Antibody variants against an AsnC/Lrp ligand-binding domain protein

The target is a protein from candidate division MSBL1 that contains the ligand-binding domain of an AsnC/Lrp transcription regulator.

Target sequence: MSKFKFHLQLIGNGVEKMVEAIVLITTAVGMEEEVFDEVRKKPEVQKAVLITGQHDIMAIARADDIEEISKVLMTEVRNIDGVKSTSTSIVLR

The binder is an antibody Fv, which starts as: VH: EVQLVQSGAEVKKPGASVKVSCKASGYTFTLYRMHWVRQAPGQGLEWIGGIRPYRGKTIYRRKFQGRVTMTADTSTSTVYMELSSLRSEDTAVYYCAREFQGRFDYWGQGTLVTVSS VL: DVQVTQSPSSLSASVGDRVTITCRSSQSLLNELGNNFLSWYLHKPGKAPQLLIYEASNRASGVPDRFSGSGSGTDFTLTISSLQPEDFATYYCMQYQYYPPTFGQGTKVEIK

Computed backbone of the complex, before any changes:
């Protein structure tokens, strides 16, 4: 058990805020709409929008811990046909 | 199209265990968390716990920790909830519910569990 | 656990009435991105609960537009603009900003 998880267990307040992450997605050329439609269907994706610039899609993911964000979203989002890369940042404050 | 079908009513004695099933159809079973919620007679809805069928990760409300076990069978698209050391206050209708983006969008029909001496 | 408290616990109303139910949370349900994580459910005896409203104000698919949700932070309202015969039920709010998710105690809407 990591020091972080051990410390949270010792506090023992029983109330934990849901973890949110910003997921920036770059798609294959011409796949933006198809990838967008698949991303917004994912159960952990609370919101998704098409964007301009370096990335094509910004999604907001919610989960009960950071490990879930890492495992599920990276597995689920990366497996969508047309996804070229993802960048995930945890929302702090 | 999405359906959650639960096992039938159970009558149990105090101290026994009960295992309720929830068979899912019409969607990709492994992508959605499944939750269990109960309603005792004359009471409101109470969340018990949840499971992610992919890899079987569970999380339980503290009051049920140690008495509840949730499992998933991906080959049959079925979630199970087992509640042990039953007491009369565990008499309730037990529902499974699918989570989509934090909300419970589809529910099973409910399973009455009666615990009586 | 985050407490959510509904008011009133019950009410009597006639078909066509405007009905308002409130839900108060012990902690703000607003996230850092401005979203409110509160949902509303309808529950009739012998039937499964049915999702009505999510994120405080969004109607779920297939829910009639006479149902609306509003509020932010700690105070939320479900409104039924013109009560129909099928709307006599118990209504629950649920917060899902904090773990574990918690339900209000329910508001029973009865026919007068």

Numbering runs sequentially along each chain. The site spans loops, strands and helices, and includes the target's R40–K47 stretch, charged residues such as E20, R62 and D64, and nonpolar ones such as M18 and I60. All structures and effects on binding described here come from computation, not from laboratory measurement. Each mutant is built on the best design so far and compared with it.

1. What does light-chain Y99→F do? It is predicted to be harmless, with no gain. Phenylalanine keeps the backbone hydrogen bond to target E16 but gives up the tyrosine's packing against E16, M18 and D64. That packing seems dispensable here. The starting design stays.

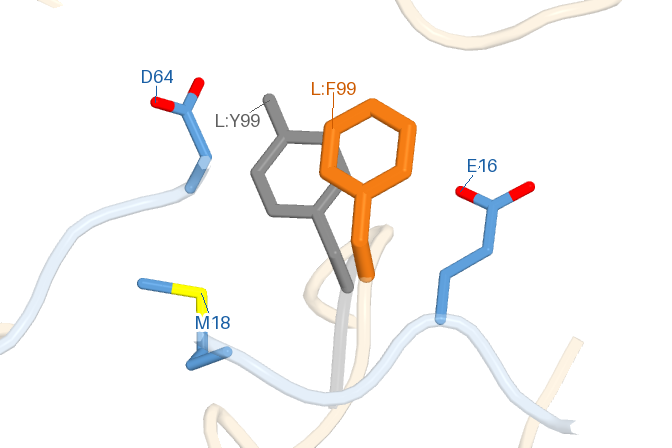
Light-chain Y99→F beside target E16, M18 and D64, with the old side chain gray, the new one orange and target residues blue. Here and below, any dashes link polar atoms that lie close in one sampled model; a bond that most other predictions lack is treated as absent in the text.

2. How does heavy-chain Q101→E fare? The change is predicted to destabilize the complex severely and is dropped. This CDR-H3 glutamine hydrogen-bonds to the backbone of target R40, K42 and V45, pairs its own backbone with P43, and packs against P43 and V45. The mutant cannot be placed reliably on the target. A plausible cause is that backbone carbonyl oxygens repel glutamate's negative charge.

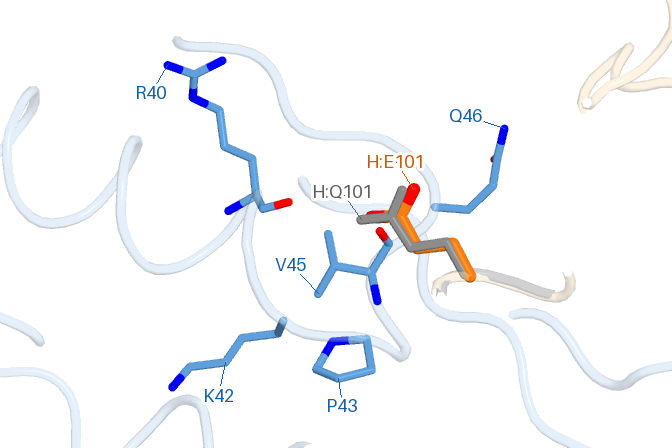
Heavy-chain Q101→E, laid onto the earlier design's pose, with target R40, K42, P43 and V45.

3. What about heavy-chain Q101→T? Predicted stability is about the same, and glutamine stays. Threonine loses the side-chain hydrogen bonds but keeps the backbone bond to target P43 and rests against P43 and Q46. Since those bonds can be spared, glutamate's problem is more likely its charge.

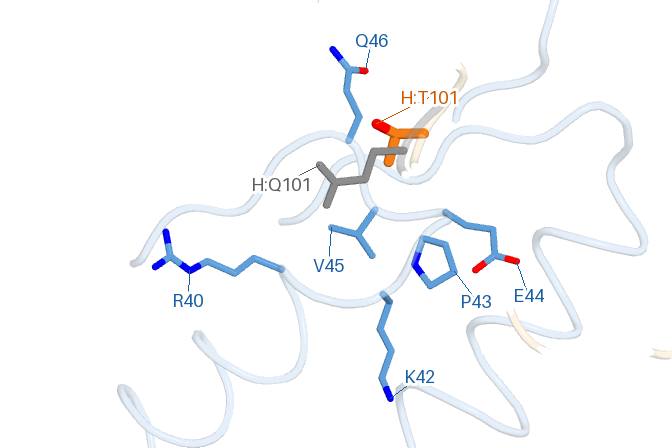
Heavy-chain Q101→T with target R40, K42, P43, V45 and Q46.

4. What happens with light-chain L33→S and F37→Y together? The pair is predicted to be neutral and is not kept. In CDR-L1, serine only grazes target I60, where leucine packs. Tyrosine still lies against target R62 and trades packing on Q46 for a hydrogen bond to E20. Gains and losses may cancel.

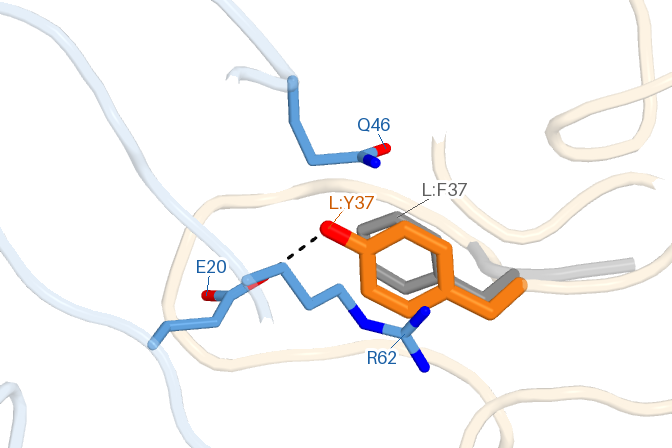
Light-chain F37→Y with target E20, Q46 and R62.

5. What comes of heavy-chain R33→K with light-chain N35→I? They are predicted to stabilize the complex greatly, making this the best design so far. In CDR-H1, lysine forms a salt bridge with target D64, where arginine has no steady contact. In CDR-L1, asparagine only brushes target K47, while isoleucine packs against Q46 and K47, probably along their carbon-rich stems. Light-chain Y99 also gains a hydrogen bond to target D64, though light-chain Q97 loses its bonds to target M18 and R62. Either change could supply the benefit.

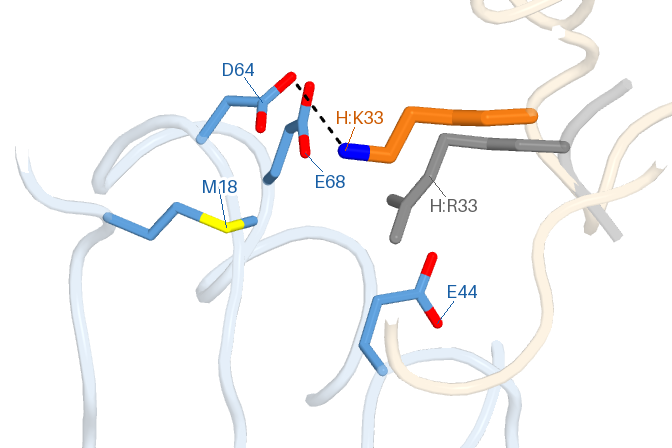
Heavy-chain R33→K with target M18, E44, D64 and E68.

6. How does the complex respond to heavy-chain F100→I? This mutant is predicted to be very harmful, so phenylalanine stays. The CDR-H3 ring packs against target K41 and P43, whereas isoleucine scarcely reaches P43. Next door, heavy-chain Q101 loses its hydrogen bonds to target R40, K42 and P43. The ring probably both covers the proline and holds the antibody loop in position.

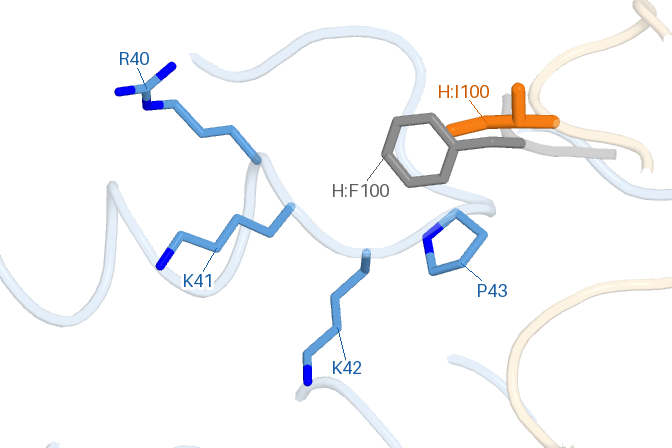
Heavy-chain F100→I with target R40, K41, K42 and P43.

7. What is the effect of heavy-chain R55→S with light-chain N31→S and Y96→M? The combination is predicted to be helpful, and all three changes carry forward. Neither residue at heavy-chain 55 has a steady target contact. Light-chain S31 keeps the hydrogen bond to target E20 without asparagine's packing, and light-chain M96 keeps a backbone bond to target R62. Elsewhere, heavy-chain R52 moves a salt bridge from target E44 to D64, and light-chain E32 gains contacts with target E20 and V91. The benefit may be indirect, and no single change can claim it.

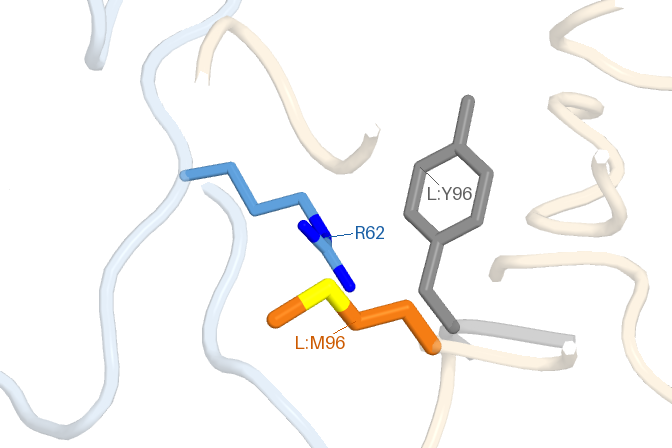
Light-chain Y96→M with target R62.

8. What does heavy-chain S55→N do? It is predicted to leave stability essentially unchanged. Neither small polar side chain engages the target steadily from this CDR-H2 position, and serine remains.

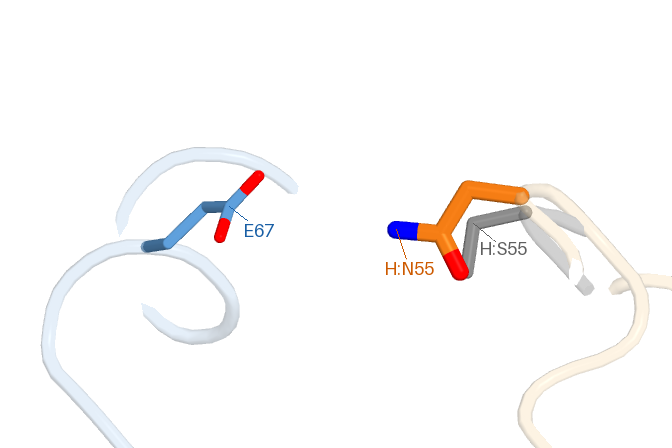
Heavy-chain S55→N with target E67.

9. How do heavy-chain Y32→M and K33→R fare? Together they are predicted to destabilize the complex sharply, and both are set aside. Methionine packs against target P43 as tyrosine does, and arginine keeps the salt bridge to D64. The only contact lost is light-chain Y99's packing on target D64, which hardly explains so large an effect. The result fits a preference for lysine, as in mutant 5, but losing the aromatic ring could also matter.

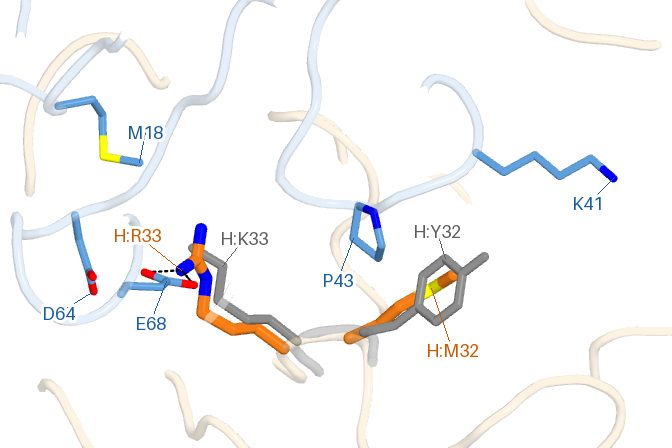
Heavy-chain Y32→M and K33→R with target K41, P43, D64 and E68.

10. What follows from heavy-chain Q101→E with light-chain E55→K and N58→Y? The set is predicted to be highly harmful and is discarded. No dependable bound arrangement emerges. Beforehand, light-chain E55 in CDR-L2 hydrogen-bonds to target Q46 and forms a salt bridge with K47, which light-chain N58 only skims. Lysine could repel target K47, but the heavy-chain glutamate, already damaging alone in mutant 2, may be explanation enough.

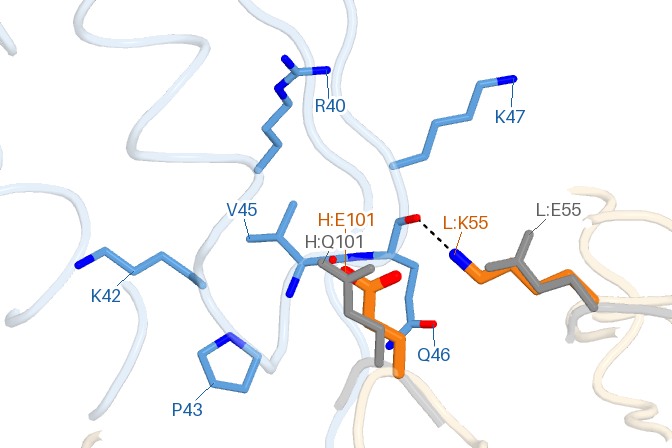
Heavy-chain Q101→E and light-chain E55→K, laid onto the earlier design's pose, with target R40, K42, V45, Q46 and K47.

11. What about light-chain Q27→V? The prediction is a harmless change that adds nothing, so it is not adopted. Glutamine makes glancing contact with target V15 and valine makes no lasting contact, suggesting that this CDR-L1 position lies at the fringe.

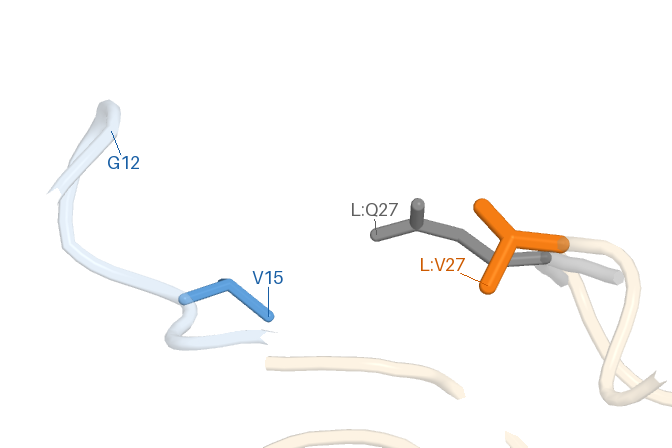
Light-chain Q27→V with target G12 and V15.

12. What happens with heavy-chain G102→S? Serine is predicted to stabilize the complex and joins the best design so far. Glycine at this CDR-H3 position hardly meets target Q46 and R62, while serine hydrogen-bonds to both. Light-chain Q97 also gains hydrogen bonds to target R62. A small hydroxyl group appears well suited to the space between these polar residues.

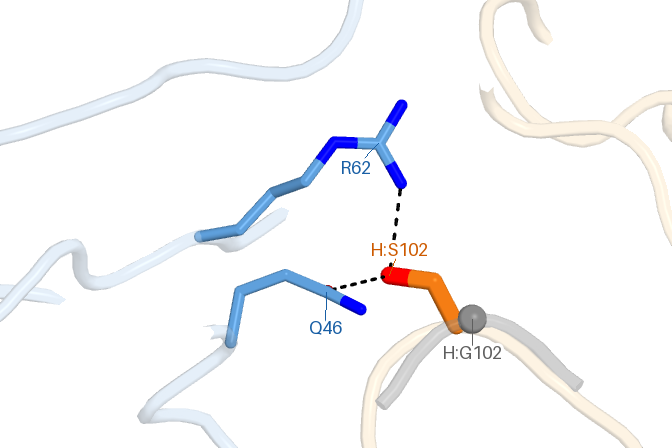
Heavy-chain G102→S with target Q46 and R62.

13. What comes of light-chain M96→Y and P101→I? These CDR-L3 changes are predicted to be helpful, and both are kept. The restored tyrosine retains the backbone bond to target R62 and adds packing against M18. Isoleucine, like proline, has no steady contact, though it might reshape the loop. Light-chain Y99 gains packing on target E16 and a hydrogen bond to D64. The two changes' contributions cannot be separated.

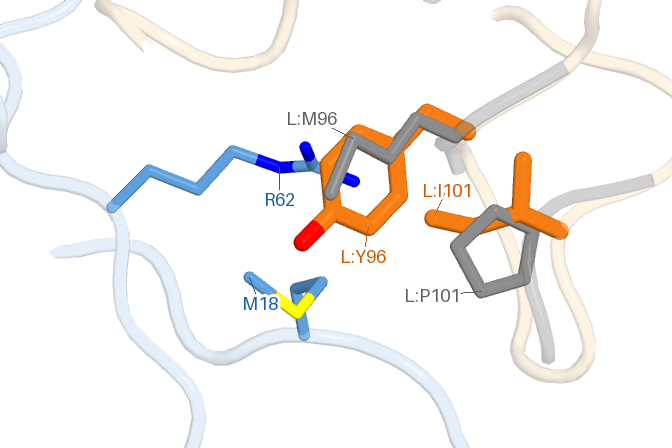
Light-chain M96→Y and P101→I with target M18 and R62.

14. How does heavy-chain R52→K fare with light-chain E32→L and N58→S? Little difference in stability is predicted, and none is retained. Lysine still packs against target E68 but loses arginine's salt bridge to it. Leucine likewise keeps the packing on target V91 and R93 without glutamate's salt bridge to K17. Light-chain position 58 has no steady contact either way. The two bridges may contribute little, unless the changes offset one another.

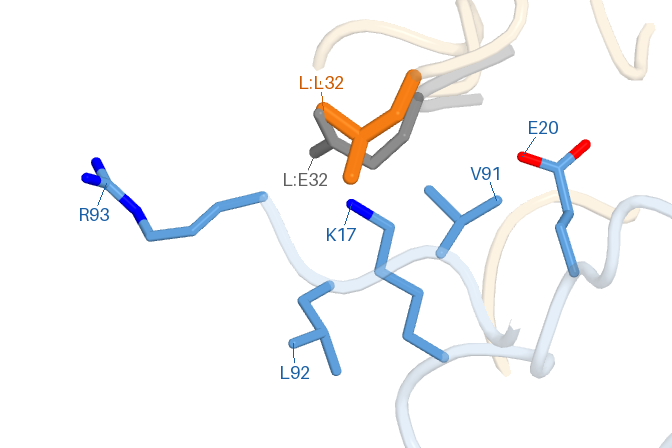
Light-chain E32→L with target K17, V91 and R93.

15. What is the effect of heavy-chain S102→W with light-chain Y96→V and Q97→R? The trio is predicted to destabilize the complex strongly and is rejected. Tryptophan packs against target M18, E44, V45, Q46 and R62 but forfeits serine's hydrogen bonds. Valine loses tyrosine's packing on target M18. Arginine replaces a loosely touching glutamine and puts positive charge near target K17, while light-chain E32 ends up near the like-charged target E20. Crowding, lost bonds and repulsion could all contribute.

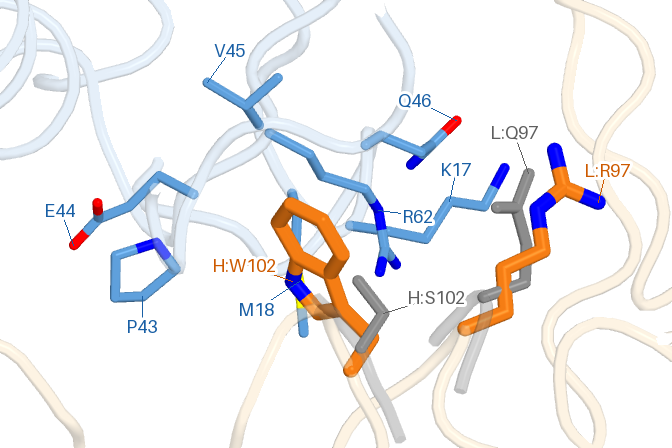
Heavy-chain S102→W and light-chain Q97→R with target K17, M18, E44, Q46 and R62.

The best design overall is mutant 13, predicted to form a far more stable complex than the starting design, with a confidently modelled interface. It carries heavy-chain R33→K, R55→S and G102→S, and light-chain N31→S, N35→I and P101→I.

Final sequence: VH: EVQLVQSGAEVKKPGASVKVSCKASGYTFTLYKMHWVRQAPGQGLEWIGGIRPYSGKTIYRRKFQGRVTMTADTSTSTVYMELSSLRSEDTAVYYCAREFQSRFDYWGQGTLVTVSS VL: DVQVTQSPSSLSASVGDRVTITCRSSQSLLSELGINFLSWYLHKPGKAPQLLIYEASNRASGVPDRFSGSGSGTDFTLTISSLQPEDFATYYCMQYQYYPITFGQGTKVEIK

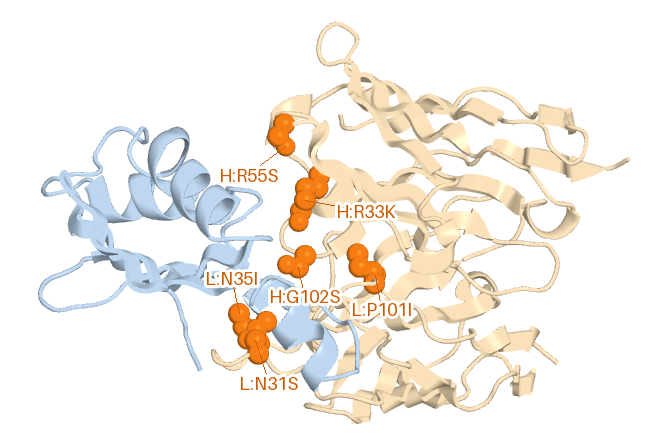
The whole final complex, with the target pale blue, the binder pale orange and side chains that differ from the start as orange spheres.

The predictions favor a CDR-H3 fitted closely to the target around P43 and Q46: an aromatic ring at heavy-chain 100, an uncharged polar residue such as glutamine or threonine at 101, and serine at 102 to link target Q46 and R62. On evidence from combined changes, they also favor heavy-chain Y32 on target P43, heavy-chain K33 opposite target D64, nonpolar light-chain I35 against target Q46 and I60, and light-chain Y96 over target M18. Light-chain positions 27 and 99 and heavy-chain position 55 tolerate the substitutions tried.

The clearest things to avoid are negative charge at heavy-chain 101 and loss of the ring at heavy-chain 100. Bulk at heavy-chain 102 and positive charge beside target K17 or K47 also look unfavorable, though each appears only alongside other changes.